A minibinder against a heavy metal transporter from Betaproteobacteria

Target sequence, possibly a single domain of the transporter: MIEFEVKDMTCGHCVDTIARAVKETVPTASVHIDLSQHLVRVEGSSNLDVIERAIREVGYTPVLKA

Starting binder: MREKYLALGRKLRDAETGEEMLEAFDDLKALAAEEGNFRVAKALNQFQKSIMEKNGLSAEEALELMLEDPDYVKEKNPDKMDELFRVLEEQ

Predicted structure:
Amino acid sequence: MIEFEVKDMTCGHCVDTIARAVKETVPTASVHIDLSQHLVRVEGSSNLDVIERAIREVGYTPVLKA
Amino acid sequence: MREKYLALGRKLRDAETGEEMLEAFDDLKALAAEEGNFRVAKALNQFQKSIMEKNGLSAEEALELMLEDPDYVKEKNPDKMDELFRVLEEQ
């Protein structure tokens, strides 16, 4: 399980865009996004760099949670 | 759908009230999300981030500034508005 904080995520449209971007890049991943906590949780992949890059490519700033 | 993107871009740029600006901004995000248009989505969030960074604001506070003072936001961030419009024209 990989978890990012994305503080610039403000609305449901952002959630849809991020989820699509991650899923297109890592089709085997399960993506769960909690907008109120600004969290993106990814299961089914351990490729931190690829997932982080996918989120950055749609304009958001992910910070890996410890 | 370049025509939809340009119409909404003009609404954003030409908005007279913060309510109009936020509505256009949200409509652009919705259209980009519906179409999976990552280039437009990125440009929109870069505009928001420019507001955040130039004013030391959270994302929510940046949206509040758009609501309270849309002319200031547009005047302070002309390069990101121009970049956004350039991206919209290419759709």
């Amino acid at each position: 399980m990989i978890e990012f904080e994305v503080k610039d995520m403000t609305c449901g449209h952002c959630v849809d865009t991020i989820a699509r971007a991650v899923k297109e890049t890592v089709p085997t991943a399960s993506v769960h996004i909690d907008l109120s906590q600004h969290l993106v949780r990814v299961e089914g992949s351990s490729n931190l760099d690829v997932i982080e890059r996918a989120i950055r490519e749609v304009g958001y700033t992910p910070v890996l949670k410890a | 759908m370049r025509e939809k993107y340009l119409a909404l871009g003009r609404k954003l740029r030409d908005a007279e009230t913060g309510e109009e600006m936020l509505e256009a901004f949200d409509d652009l995000k919705a259209l980009a999300a519906e179409e999976g248009n990552f280039r437009v989505a990125k440009a929109l969030n870069q505009f928001q981030k420019s507001i955040m960074e130039k004013n030391g604001l959270s994302a929510e506070e940046a949206l509040e500034l758009m609501l309270e003072d849309p002319d200031y936001v547009k005047e302070k961030n002309p390069d990101k508005m121009d970049e956004l419009f350039r991206v919209l024209e290419e759709q």

All structures and effects described here were computed by a model, and none was measured.

Mutant 1. F38I was predicted to impair binding relative to the starting design. The binder's F38, on its third helix, had rested against the target's T17, R20, A21, E24 and V58. With isoleucine there, the model could not place the binder reliably. A shorter, branched side chain probably could not cover this patch as the broad ring did. The starting design remained the running best.

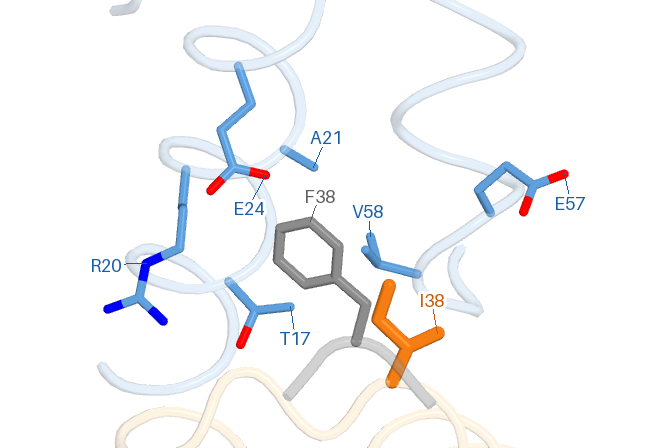
F38I beside target T17, R20, A21, E24 and V58, with the old side chain in gray, the new one in orange and target residues in blue. Dashes in these pictures mark polar contacts in a single prediction; the text follows the consensus of the predictions, so the two can differ.

Mutant 2. With N45D, the binder was far less likely to bind, by the model. N45, also on helix 3, had hydrogen-bonded to the target's D8 and the backbone of G59 while lying against G59 and Y60. The mutant had no dependable bound structure. Aspartate keeps the shape of asparagine but lacks its hydrogen-bond donor, and its charge would be expected to repel the target's D8. N45 was kept.

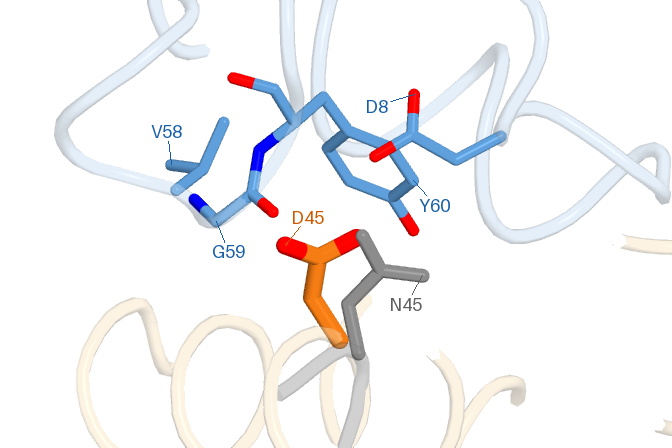
N45D laid onto the earlier design's pose, with target D8, V58, G59 and Y60.

Mutant 3. A30K/F38L was predicted to weaken binding, and neither change was kept. On helix 2, K30 touched the target's H13 as alanine had. L38 still met target R20, A21 and V58 but no longer reached T17 or E24. The binder's K42 gained a salt bridge to target E57, while other contacts, including that of binder K29 with target C11, disappeared. Reduced coverage at position 38 would agree with mutant 1, although A30K may have contributed.

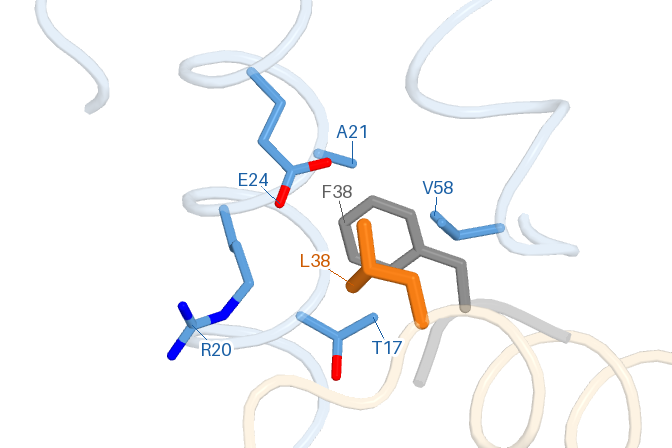
F38L with target T17, R20, A21, E24 and V58.

Mutant 4. K29R was predicted to improve binding and became the running best. The lysine, on helix 2, had lain against the target's C11 and H13. Arginine contacted H13 and C14 and hydrogen-bonded to T10. The binder's Q48 also gained a hydrogen bond to target T10, while binder A33 lost its backbone bond to target R20. The longer reach and flat, donor-rich tip of arginine probably suited the polar rim of this cysteine-bearing site.

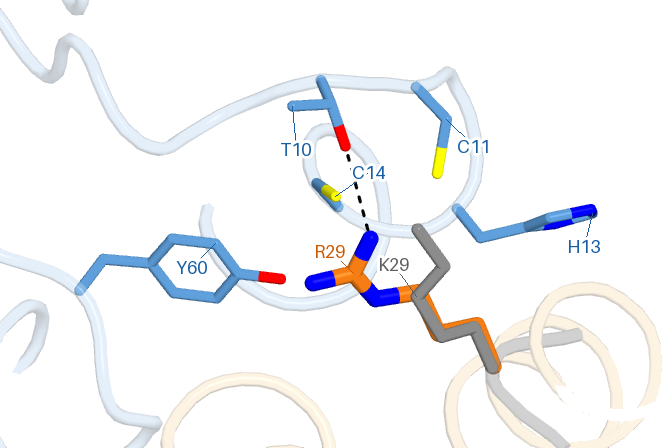
K29R with target T10, C11, H13, C14 and Y60.

Mutant 5. E34I/K49Q left the binder less likely to bind than the running best, by the model. E34, on helix 2, had only grazed the target's R20, and I34 bonded to it through the binder's backbone. On helix 3, Q49 preserved the lysine's hydrogen bonds to target T61 and the G59 backbone, but the salt bridge to target D8 became an ordinary hydrogen bond. Losing that charge pairing was a plausible cause, though the changes were not tested separately. Both were dropped.

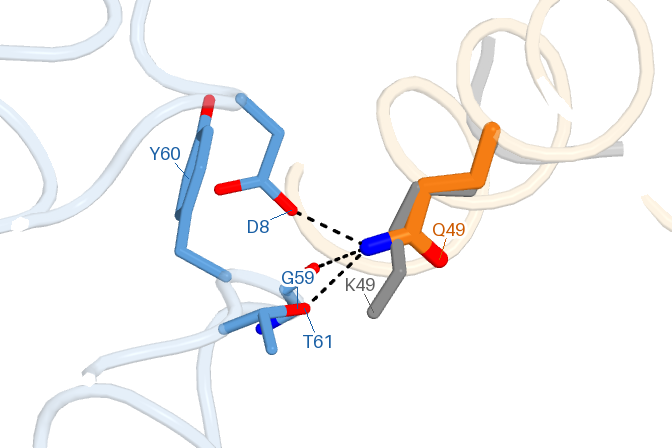
K49Q with target D8, G59, Y60 and T61.

Mutant 6. E23K left predicted binding essentially unchanged. Neither glutamate nor lysine at this helix 2 position made lasting contact with the target, which probably explains why even a charge reversal mattered so little. The K29R design remained the running best.

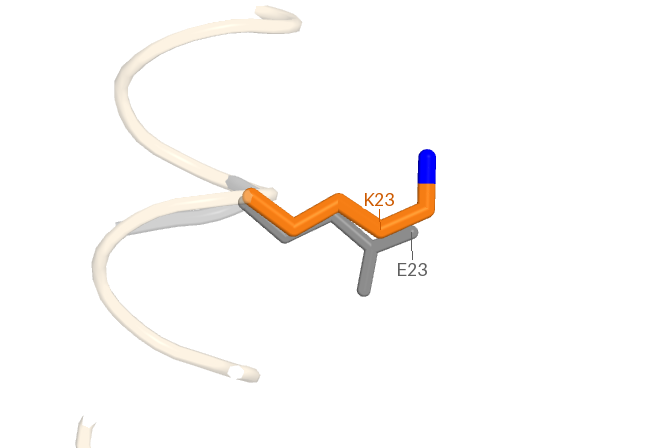
E23K, with no target residue near enough to be drawn.

Mutant 7. R29Y/A43M was predicted to impair binding severely and was discarded. The binder's R29 had bonded to target T10 and lain against H13 and C14, whereas A43, on helix 3, had no regular contact with the target. The model found no convincing complex for the mutant. A rigid ring may have fitted poorly where a flexible, positive side chain had been, but the bulkier M43 could also have disturbed the binder itself.

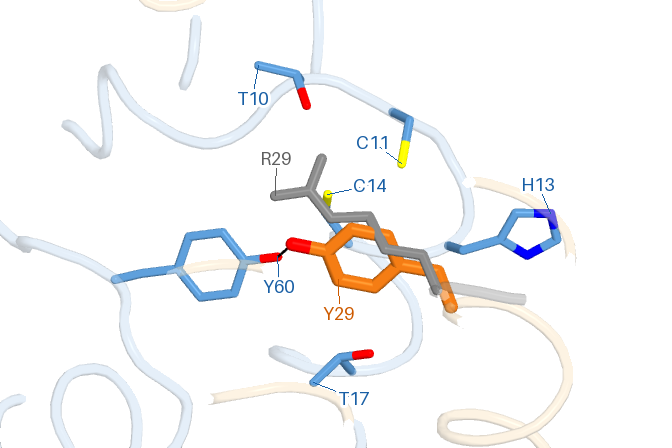
R29Y with target T10, C11, H13, C14, T17 and Y60.

Mutant 8. D26E made the binder about as likely to bind as before, by the model, and was not adopted here. Both acids at this helix 2 position only brushed the target's C11 and H13. The hydrogen bond from binder Q48 to target T10 disappeared, which suggested that it had contributed little.

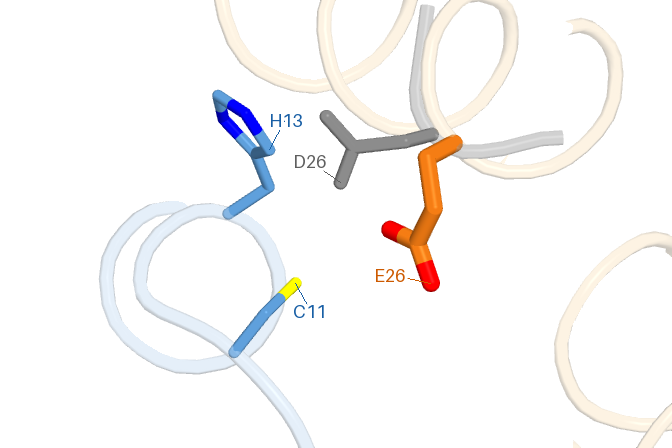
D26E with target C11 and H13.

Mutant 9. Predicted binding fell sharply with N45I, and the model gave no trustworthy placement. Isoleucine's side chain could not reproduce the asparagine's hydrogen bonds to target D8 and the G59 backbone. Since both a charged and a hydrophobic replacement had fared badly, the site appeared to need a neutral, polar group able to donate hydrogen bonds. N45 again stayed.

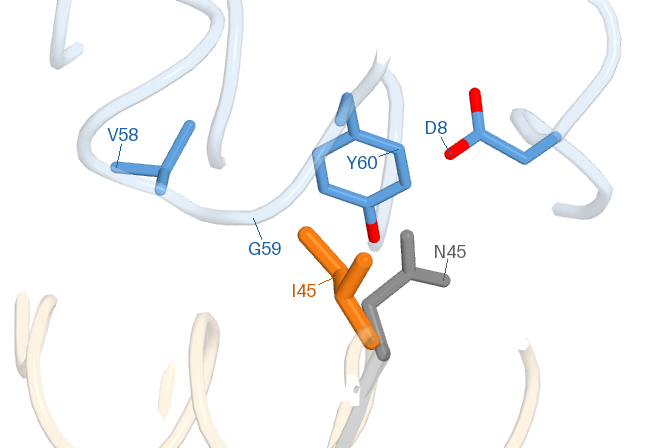
N45I laid onto the earlier design's pose, with target D8, V58, G59 and Y60.

Mutant 10. M1P made the binder more likely to bind, by the model, and joined K29R in the running best. This residue sat in the loop at the binder's N-terminus, with no persistent target contact before or after the change. The contacts did not explain the gain.

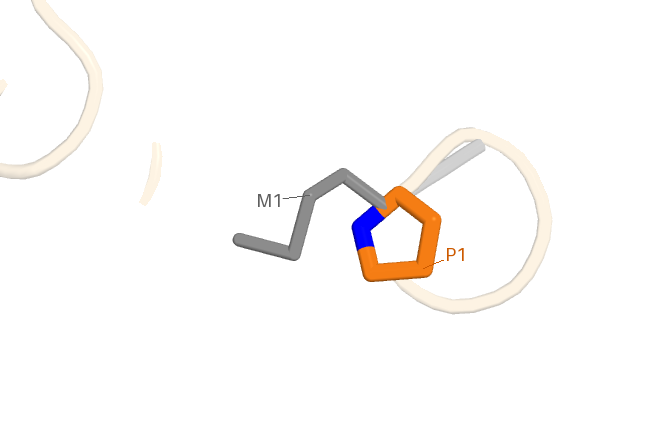
M1P, with no target residue near enough to be drawn.

Mutant 11. For R29V/A41G, the model predicted much weaker binding and could not settle on a complex. Valine was probably too short to replace the arginine against target H13 and C14, and its side chain could not bond to T10. The binder's A41 had only skimmed target T17 and V58, but glycine could have loosened helix 3. Either change might have been responsible, and both were dropped.

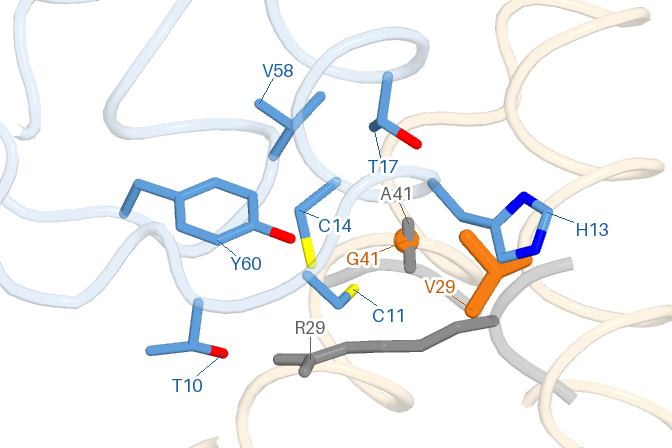
R29V/A41G with target T10, C11, H13, C14, T17, V58 and Y60.

Mutant 12. D26E/E35T was predicted to improve binding, and both changes entered the running best. These helix 2 positions stayed at the margin of the interface, with 26 brushing the target's C11 and H13 and 35 brushing R20. The binder's E60 lost a hydrogen bond to target H38. D26E alone had been neutral in mutant 8, which pointed toward E35T, but that comparison preceded M1P and E35T was never tested alone. No new contact accounted for the improvement.

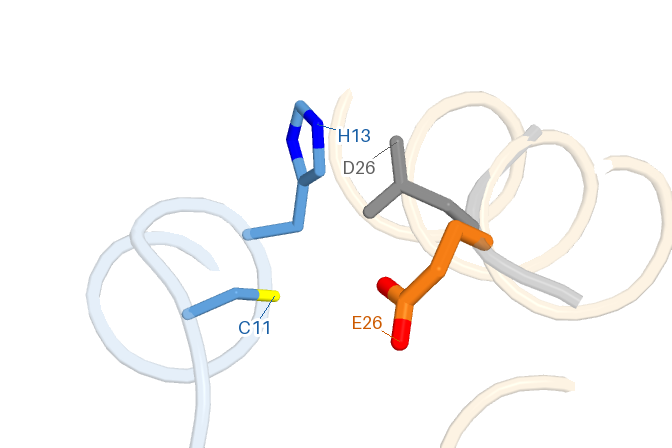
D26E with target C11 and H13.

Mutant 13. R29T/K42H was far less likely to bind, by the model, so the running best stood. The binder's R29 had by now spanned target C11, H13 and C14 while bonding to T10, and K42, on helix 3, had lain along target V58 and G59. The mutant's position on the target was uncertain. Both changes traded a long, positive side chain for a shorter, largely neutral one, so lost reach or charge at either site could have been the cause.

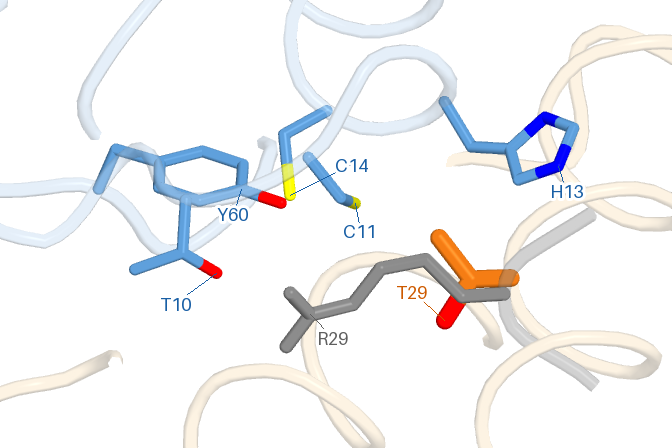
R29T with target T10, C11, H13, C14 and Y60.

Mutant 14. K49M was predicted to impair binding greatly and was not kept. Methionine still touched the target's D8, but the lysine's hydrogen bonds to target T61 and the G59 backbone were gone. Because methionine is of similar length, this single change suggested that lysine's charged, hydrogen-bonding tip was what mattered. It also fitted the milder loss in mutant 5, where glutamine had retained those bonds.

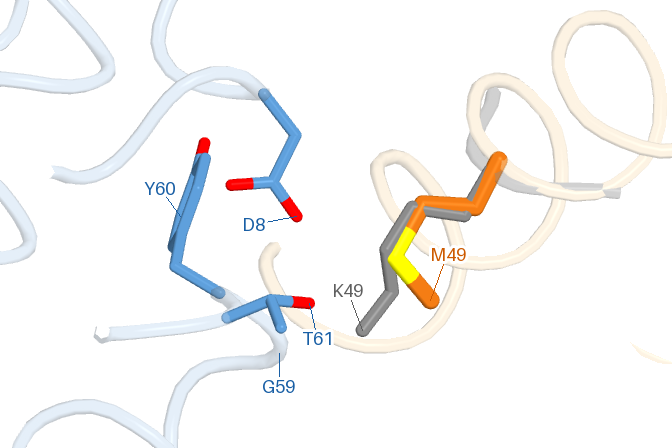
K49M with target D8, G59, Y60 and T61.

Mutant 15. A large loss of predicted binding followed K42T/N45F, and both changes were dropped. No reliable complex emerged. Threonine offered less reach toward target V58 and G59, while phenylalanine put a bulky, nonpolar ring where N45 had bonded to target D8 and the G59 backbone. Given mutants 2 and 9, N45F could have been enough, so little could be concluded about K42T.

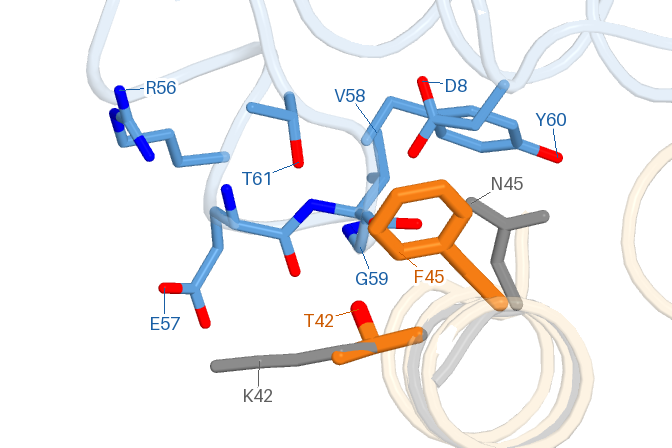
K42T/N45F laid onto the earlier design's pose, with target D8, E57, V58, G59 and Y60.

Mutant 16. M52H/E60M made binding much less likely, by the model, and was discarded. The binder's M52, on helix 3, had rested against target D8, and E60, on helix 4, had lightly touched target M9, T10 and H38. The mutant could not be placed with any assurance. Histidine may have fitted less well than flexible methionine, or the acid at 60 may have mattered more than its faint contacts implied.

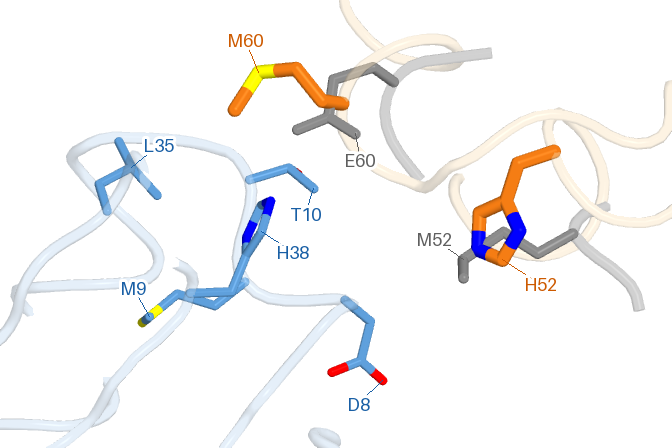
M52H/E60M with target D8, M9, T10, L35 and H38.

Mutant 17. E26Y/E60H was predicted to impair binding heavily, leaving the running best as it was. Both binder glutamates had been peripheral, E26 near target C11 and H13, and E60 near target M9, T10 and H38. The model nonetheless lost any clear binding arrangement. Rings may have crowded these edges, or the negative charges may have been useful, but such light contacts gave no firm explanation.

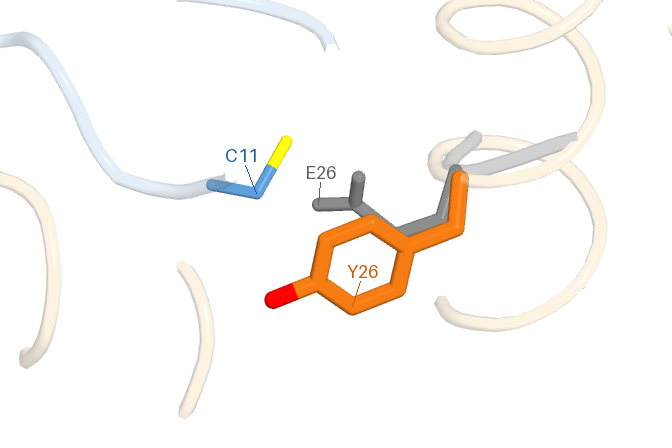
E26Y laid onto the earlier design's pose, with target C11.

Mutant 18. With K49E/A59E, the model rated the binder far less likely to bind and produced no credible complex. K49 and A59, the latter on helix 4, had both touched the target's D8, so the changes placed acids beside an acid. K49E also removed the donor that had bonded to target T61 and the G59 backbone. Repulsion and lost hydrogen bonds were likely causes, though the share of each change was unknown. Neither was kept.

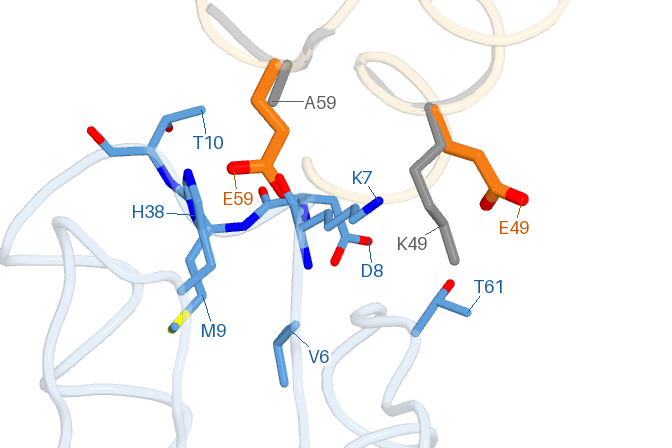
K49E/A59E laid onto the earlier design's pose, with target K7, D8, M9, T10 and T61.

Mutant 19. R29F/E60K was predicted to impair binding markedly and was also dropped. The bound arrangement was again unresolved. Phenylalanine could not supply the arginine's hydrogen bond to target T10, and lysine reversed the charge near target M9, T10 and H38. Every mutant that replaced R29 or E60 had fared badly, but each carried a second change, so neither position was isolated.

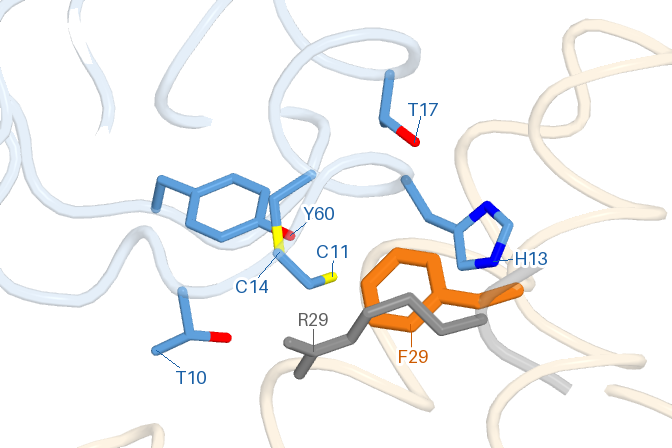
R29F with target T10, C11, H13, C14, T17 and Y60.

The best design overall was mutant 12, carrying M1P/D26E/K29R/E35T. It was far more likely to bind than the starting design, by the model, and its interface was predicted with confidence.

Final binder: PREKYLALGRKLRDAETGEEMLEAFEDLRALAAETGNFRVAKALNQFQKSIMEKNGLSAEEALELMLEDPDYVKEKNPDKMDELFRVLEEQ

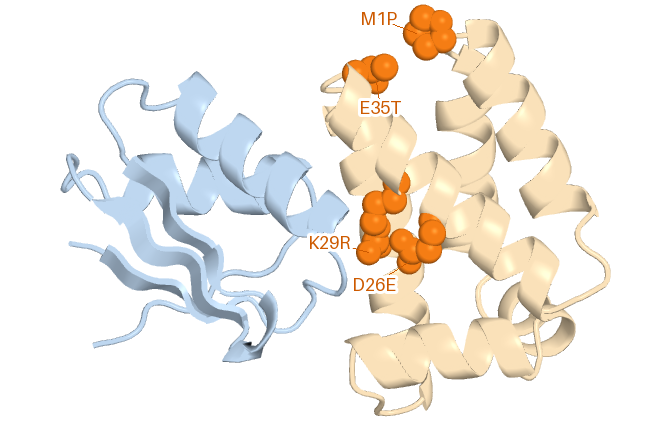
The final complex, with the target in pale blue, the binder in pale orange and the side chains that differ from the start as orange spheres.

The predictions favored a binder that met the target's D8 and its G59 to T61 loop with hydrogen-bond donors. Asparagine at binder position 45 and lysine at 49 had the clearest support, since single changes at either caused large predicted losses. The binder's Q48 bonded to the backbone of target D8, M52 and A59 rested against that residue, and K42 lay along target V58 and G59, although these positions were not tested alone.

At the target's T10, C11, H13 and C14, the predictions favored a long, positive side chain at binder position 29, with arginine ahead of lysine. Nearby, binder A30 and A33 touched target H13, and binder L63 touched target T10. Against target R20, A21, E24 and V58, phenylalanine was preferred at binder position 38. The gains from M1P and D26E/E35T had no evident basis in the contacts and offered no general rule.

The predictions argued against acids facing the target's D8, nonpolar side chains at binder positions 45 and 49, and smaller aliphatic ones at 38. On the weaker evidence of paired changes, they also disfavored short or aromatic residues at binder position 29 and replacement of the binder's E60.